# Side-chain swaps in a minibinder for 8-oxo-dGTP diphosphatase

The target is 8-oxo-dGTP diphosphatase from the Terrabacteria group.

Target sequence: MKHVEVVCAVIRNDKNEIFCCKRGPGRALEGYWEFPGGKVEANETHEETIVREIKEELNTIIEPIRYVGVSNHEYTDLNKPFSITMYAYECKLIQGELELTEHTEKIWVKVEDLKKIDFAAADLPIVGMIKKDKNYKLCWKNEYRELKWD

Starting binder: MTEEETKELFRRILYAIVALYRRGMTKAADSYYAQYMDHRKRVKNGAPADGLPAFLAEIRRALQ

Folding the sequences together gives this model.
Amino acid sequence: MKHVEVVCAVIRNDKNEIFCCKRGPGRALEGYWEFPGGKVEANETHEETIVREIKEELNTIIEPIRYVGVSNHEYTDLNKPFSITMYAYECKLIQGELELTEHTEKIWVKVEDLKKIDFAAADLPIVGMIKKDKNYKLCWKNEYRELKWD
Amino acid sequence: MTEEETKELFRRILYAIVALYRRGMTKAADSYYAQYMDHRKRVKNGAPADGLPAFLAEIRRALQ
């Protein structure tokens, strides 16, 4: 079974809403929602991958500020089965308007409403971690930064 | 230059570019980001990485 290592961005606004994207045609799990991100390339750190993928997918600069957690999942019921390890990072919006380049839809979702969203299965554990996160107010106020990449 | 040193320089370069964006220096940051991506492509294709320290220093001067 093919295995992929990906990172995803948890982007939060000042209303404590989470940015989510809908997977477009020609992708596995078309029509399911996800946190934006992508595959880690050779010789990239996770932080570098996130910045690159979000600039490509959303024409936007974000800064990863905190590790959220990891999800492991196997998609066995697909035409081409694969397994995924997904690392999630809280990110601060620096510049840009989150313009879609690949995804078909975008939404801001209140944390309490995330369970109403039809997420891809690999993204569901990240939803749980977001809901249990006691430090989100510090991250929102830019007072909490676990990652230092300088 | 080692592979580890090259990775660290790219990480620091990208962080410096993000800092330019943070300061609202978007046109300069866009230009440096394009150069950063070109440097990564060339190094991936076997070019030497010995220009990266000078590139990082240039970006850091723009931040002053």

All structures and binding effects described here are computed predictions, and none has been measured.

## L14F

The binder's L14, in its first helix, rests against the target's E48, V51 and W149. Is predicted binding better or worse with L14F?

Much worse. The variant finds no reliable placement on the target. A rigid phenyl ring may be too bulky to fit against the target helix that carries E48 and V51.

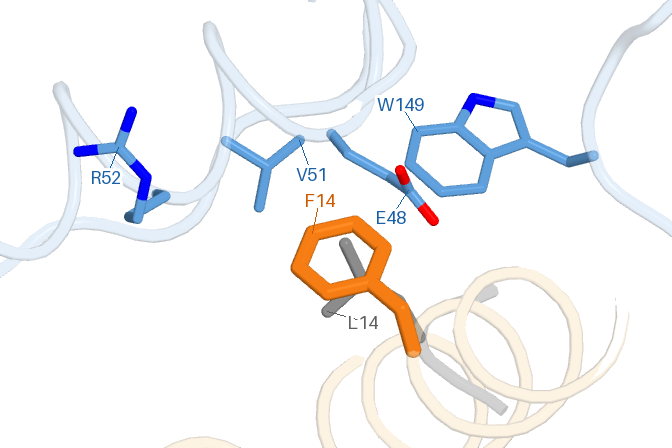
L14F near the target's E48, V51, R52 and W149, with the old side chain gray, the new one orange and target residues blue. Here and below, any dashes link polar atoms that lie close in one sampled model; the description keeps to bonds found in a majority of the models.

## Y33Q

Y33, in the binder's second helix, lies against the target's K55. Does Y33Q give the target a stronger predicted partner than the best design so far?

No, a far weaker one, whose position is uncertain. An aromatic ring offers a broad face to lysine's long side chain, which flexible, polar glutamine probably cannot replace.

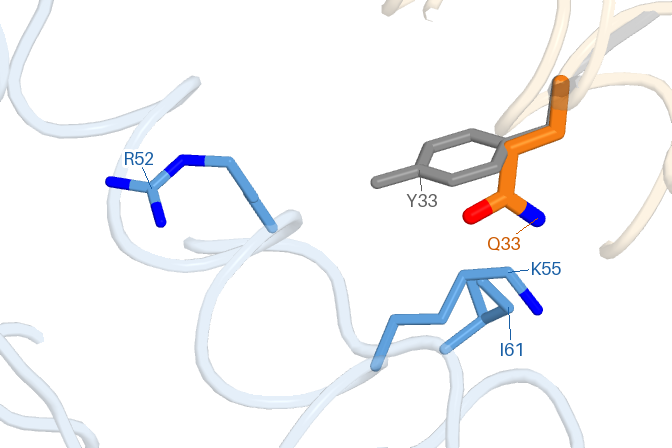
Y33Q laid onto the earlier design's pose, near the target's R52, K55 and I61.

## T6A + Y15L

In the binder's first helix, T6 makes no lasting target contact, while Y15 touches W149 and D150 at the target's C-terminus. Is T6A + Y15L expected to hurt binding?

No, it helps, and this variant becomes the best design so far. A6 stays clear of the target, and L15 only grazes the target's P64, Y144 and W149. The binder's R11 gives up its hydrogen bonds to the target's E48 and W149, settling against T45 and forming a salt bridge with E47. That rearrangement may explain the gain, though neither swap can be credited separately.

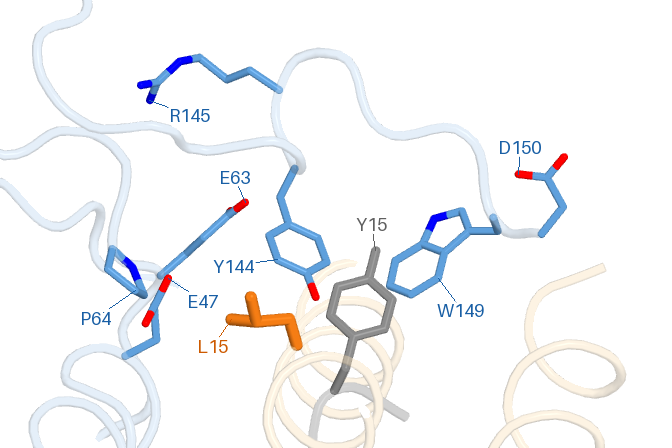
Y15L with the target's E47, P64, Y144, W149 and D150.

## K7R

The binder's K7 touches N43 and T45 in a target loop. Does modelled binding rise or fall with K7R?

It falls sharply. R7 keeps only the T45 contact, and the binder's R11 fits less closely against the target's E47. The charge is unchanged, so arginine's wider tip may be the trouble, although these small contact changes hardly explain so large a drop.

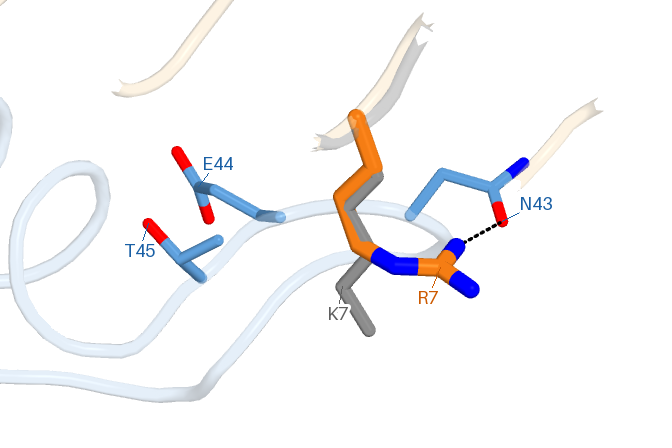
K7R beside the target's N43, E44 and T45.

## L15M + Y36W

The binder's L15 brushes the target's P64, Y144 and W149, and its Y36, in the second helix, hydrogen-bonds to the target's E48. Would L15M + Y36W make a stronger predicted partner?

No, a weaker one. M15 skims the target's E47 and V51, while W36 touches E48 without the hydrogen bond. The binder's R40 also loses its bond to the target's N43 backbone and its contact with E44. The missing hydrogen bonds are a plausible cause, but either swap could contribute.

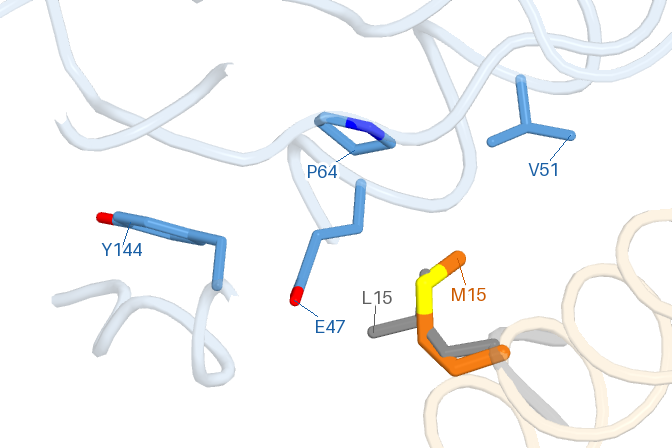
L15M with the target's E47, V51, P64 and Y144.

## M37R

M37, in the binder's second helix, makes only slight contact with the target's R52. Does M37R harm predicted binding?

No, it improves it, and the swap is carried forward. R37 lies more fully against the target's R52, while the binder's R40 loses contact with the target's E44. Two nearby positive charges would ordinarily repel, but arginines can stack, and acidic neighbors on the target may offset the cost. The contacts leave the reason unsettled.

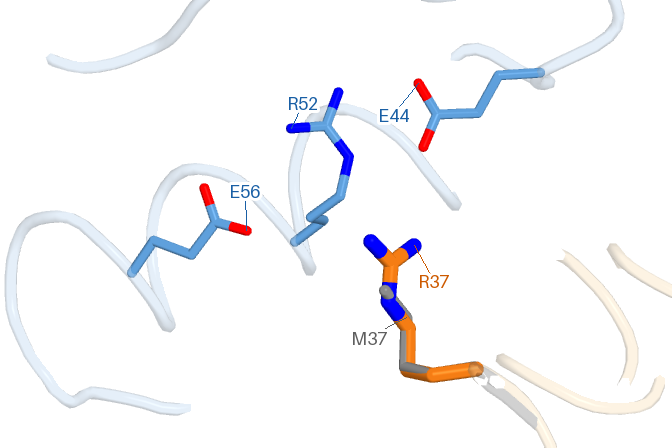
M37R near the target's E44, R52 and E56.

## R11E + Y36Q

The binder's R11 touches the target's T45 and forms a salt bridge with E47, and the binder's Y36 hydrogen-bonds to the target's E48. Which way does computed binding move with R11E + Y36Q?

Steeply down, and no dependable bound arrangement emerges. Glutamate at position 11 would face the target's negative E47, and glutamine at 36 removes the ring that lay against E48. Either change, or both, could be responsible.

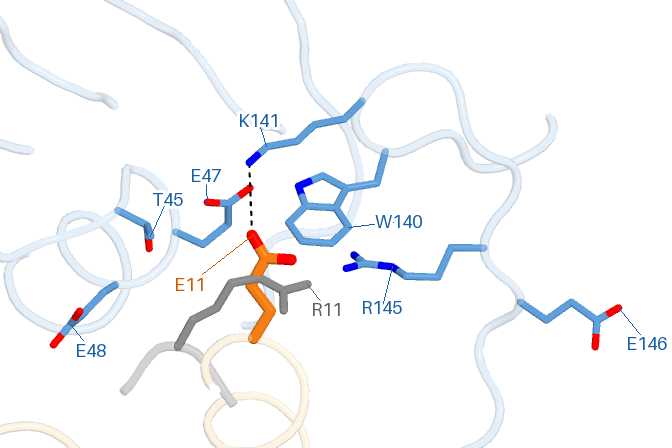
R11E with target residues including T45, E47 and E48.

## R22Y

The binder's R22 forms a salt bridge with E63 and touches I94, both in target strands. Is R22Y predicted to bind more tightly than the best design so far?

No, far more weakly. Y22 still touches the target's I94 and also reaches R145, but the salt bridge is gone. Extra contact from a neutral ring apparently cannot make up for the lost charge pair.

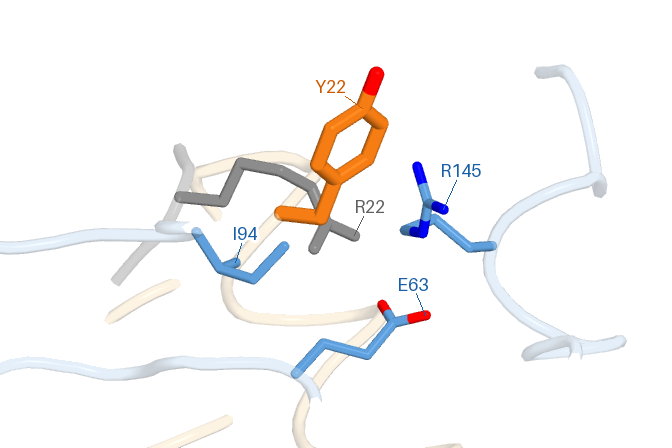
R22Y beside the target's E63, I94 and R145.

## L14V

The binder's L14 now sits against the target's E48 and V51. Should we expect binding to suffer with L14V?

No, it benefits, making this the best design so far. V14 keeps both contacts and adds the target's E47, which the binder's L15 now touches too. A smaller side chain probably lets the two helices nestle together, consistent with the poor result for phenylalanine here.

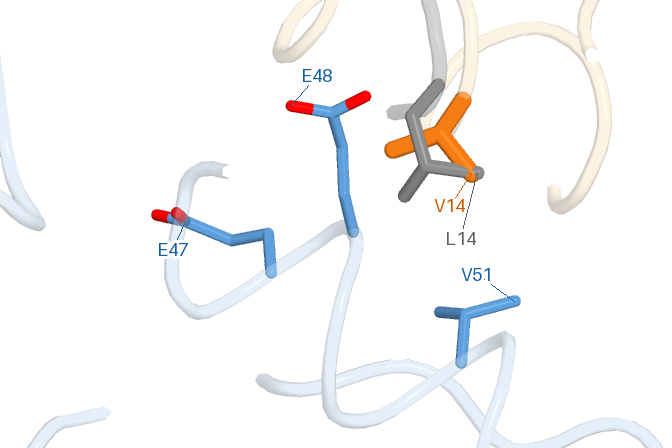
L14V against the target's E47, E48 and V51.

## Y33W + R40K

The binder's Y33 rests on the target's K55. Its R40, farther along the second helix, hydrogen-bonds to the target's N43 backbone and forms a salt bridge with E48. Is predicted binding better or worse with Y33W + R40K?

Most likely neither, so the pair is not kept. W33 spans the target's V51, R52 and K55, and K40 preserves both polar links. The binder's K7 gains contact with the target's E44 and its R37 forms a salt bridge with E56, while its V14 loses E47. Both swaps conserve the original chemistry, and the added contacts bring no clear advantage.

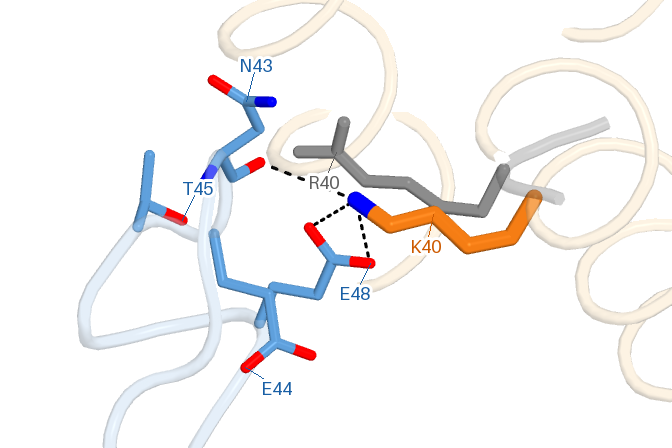
R40K near the target's N43, E44, T45 and E48.

## R40G

The binder's R40 links the target's N43 backbone and E48 side chain. Does R40G yield a stronger partner in the predictions?

No, a weaker one. G40 has no side chain and makes no sustained target contact. Losing both polar links is the likely cause, and glycine may also loosen the binder's helix.

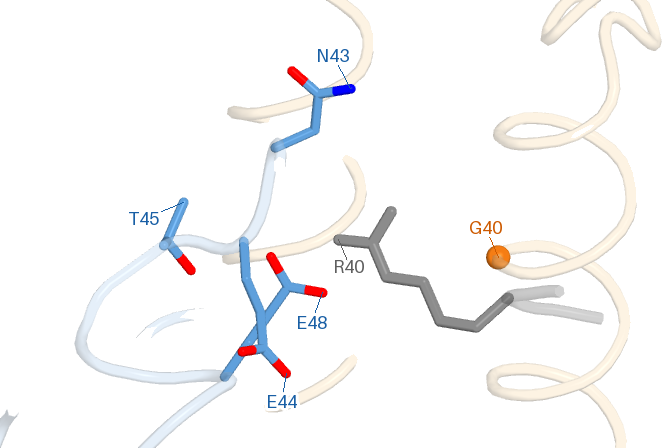
R40G with the target's N43, E44, T45 and E48.

## V18W + T26Y

V18, in the binder's first helix, fits against the target's V51, I61 and E63. T26, in its second, hydrogen-bonds to the target's Q95. Does V18W + T26Y hurt modelled binding?

Yes, severely, and the binder can no longer be placed with any certainty. Both swaps put large rings where small side chains met the target, so crowding is a reasonable guess. Their separate effects are unknown.

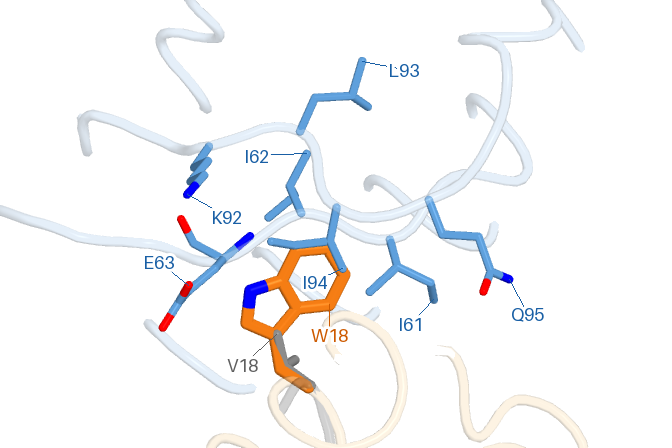
V18W laid onto the earlier design's pose, near target residues including I61, E63, I94 and Q95.

## Y21I

Y21, in the binder's first helix, lies against I61 and Q95 in the target's strands. Does Y21I raise or lower predicted affinity?

It lowers it greatly. The binder shifts, and I21 meets the target's W140 instead. The binder's V18 loses the target's V51 and I61, and its T26 no longer bonds to Q95. Isoleucine is hydrophobic, but it seems too short or the wrong shape to stand in for the ring.

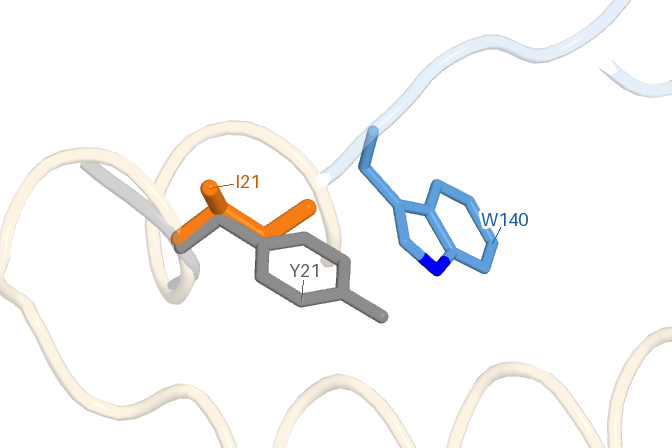
Y21I near the target's W140, with the old binder laid onto the new pose.

## Y21F

Starting again from the binder's Y21 against the target's I61 and Q95, would Y21F make a stronger predicted partner?

No, an equivalent one, and tyrosine stays. F21 keeps both contacts, suggesting that the ring does the work and the hydroxyl adds little.

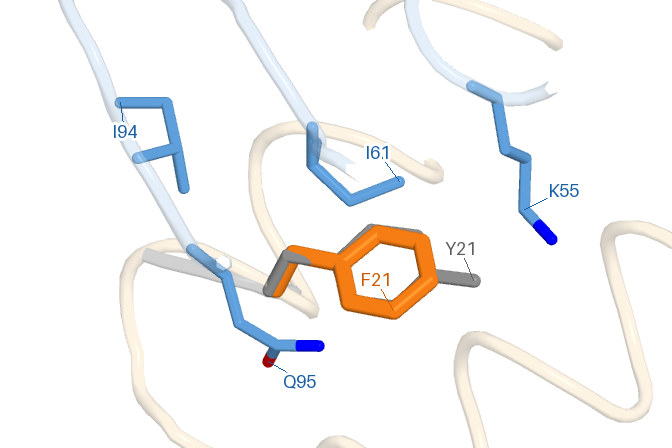
Y21F beside the target's K55, I61, I94 and Q95.

## Y21R

Y21R puts a charged side chain where the binder's tyrosine meets the target's I61 and Q95. Is binding expected to suffer?

Yes, badly, with no trustworthy docking position. Arginine probably suits the nonpolar I61 poorly and may be repelled by the target's nearby K55. Together, the swaps at this position point to a need for an aromatic ring.

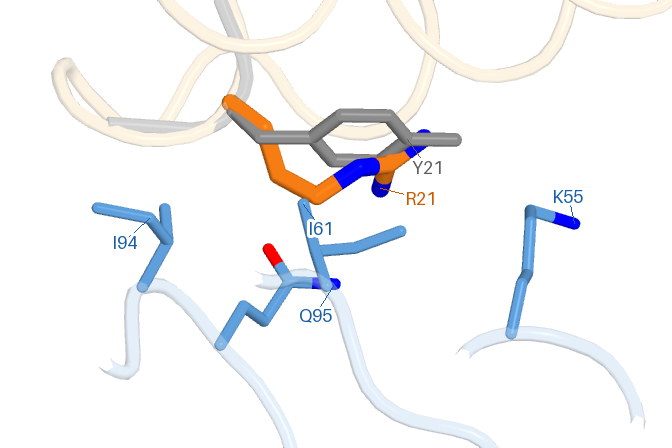
Y21R laid onto the earlier design's pose, near the target's K55, I61, I94 and Q95.

## H39Y + R40K

The binder's H39 has no persistent target contact, while its neighbor R40 bonds to the target's N43 and E48. Does computed binding improve or decline with H39Y + R40K?

Most likely neither, and the pair is set aside. Y39 also stays off the target, and K40 keeps the hydrogen bond and salt bridge, though the binder's V14 loses the target's E47. The interface probably changes too little to matter.

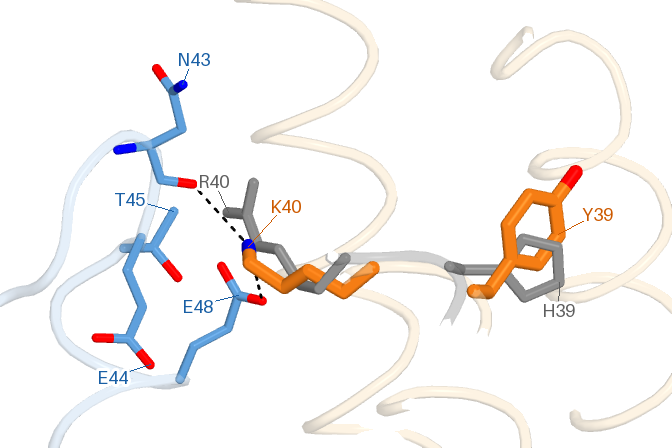
H39Y + R40K with the target's N43, E44, T45 and E48.

## R11H + R37K

The binder's R11 touches the target's T45 and pairs with E47, and the binder's R37 lies against the target's R52. Is R11H + R37K a stronger predicted partner than the best design so far?

No, a comparable one, so both arginines stay. The binder shifts: H11 hydrogen-bonds to the target's T45 and touches E47, while K37 has no lasting contact. The binder's E3 gains a backbone hydrogen bond with the target's N43, but its V14 and L15 lose E47, and L15 also loses P64. The new hydrogen bonds may balance the losses, so the E47 salt bridge appears replaceable in this combination.

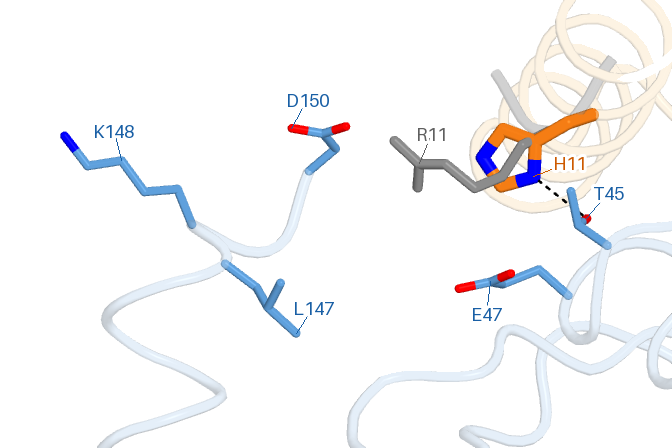
R11H with target residues including T45 and E47.

## Y33Q

The binder's Y33 still rests on the target's K55, now in a design that carries V14 and R37. Does Y33Q hurt predicted binding in this setting?

Yes, heavily, and the binder again lacks a well-defined place on the target. The gains elsewhere apparently do not remove the need for a ring here.

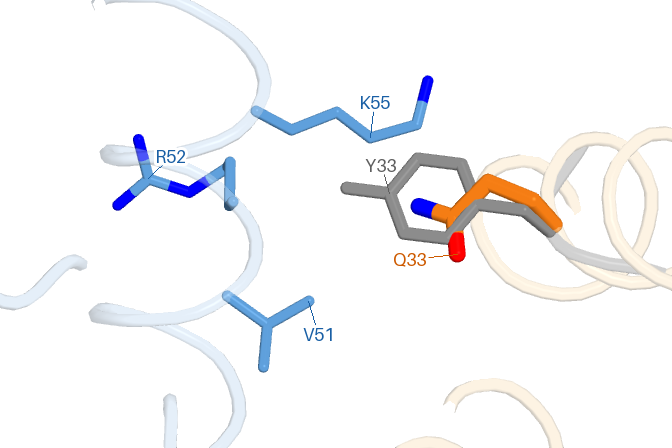
Y33Q laid onto the earlier design's pose, near the target's V51, R52 and K55.

## R40K

The binder's R40 bridges the target's N43 backbone and E48. Is predicted binding better or worse with R40K alone?

Most likely neither, and arginine is retained. K40 makes the same hydrogen bond and salt bridge, while the binder's V14 loses the target's E47. Either long, positive side chain seems to serve. This also suggests that Y33W and H39Y, each paired with R40K earlier, have little effect.

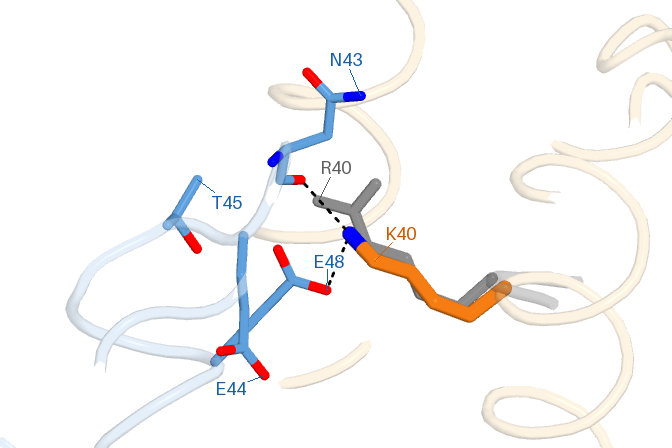
R40K beside the target's N43, E44, T45 and E48.

## What the predictions favor

The best design overall carries T6A, L14V, Y15L and M37R. It is predicted to bind far better than the starting binder, with a confidently modelled interface.

Final binder: MTEEEAKELFRRIVLAIVALYRRGMTKAADSYYAQYRDHRKRVKNGAPADGLPAFLAEIRRALQ

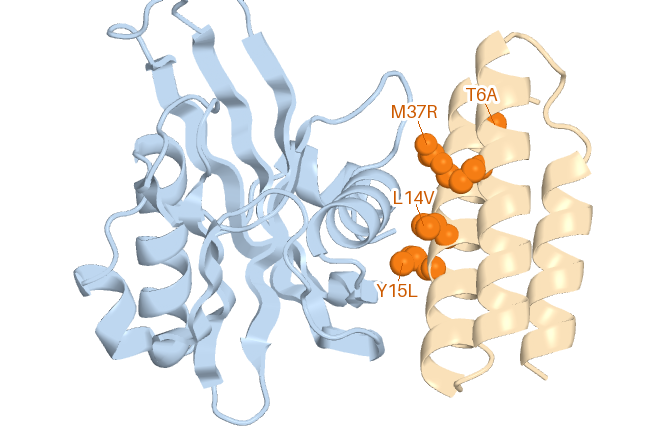
The final complex, with the target pale blue, the binder pale orange and the side chains that differ from the start as orange spheres.

Against the target helix bearing E47, E48 and V51, the predictions favor compact hydrophobic side chains. Valine beats leucine at binder position 14, and phenylalanine does very poorly. Valine at 18 and leucine at 15 extend this surface toward the target's I61 and P64, though both were varied only in paired swaps.

They also favor aromatic rings at binder position 21, against the target's I61 and Q95, and at 33, against K55. Tyrosine or phenylalanine serves at 21, and tyrosine or probably tryptophan at 33.

Positive binder side chains suit the target's acidic residues: arginine at 22 for E63, arginine or lysine at 40 for E48 and the N43 backbone, and arginine at 11 for E47, where histidine is tolerated alongside R37K. Lysine is preferred at binder position 7, and arginine beats methionine at 37 despite facing the target's R52. The binder's T26 and Y36 add hydrogen bonds to the target's Q95 and E48.

The predictions argue against added bulk at binder position 14, arginine at 7, losing the ring at 21 or 33, and losing the charge at 22 or 40. Large rings at 18 and 26, glutamate at 11 and replacements for Y36 also call for caution, although that evidence comes only from paired swaps.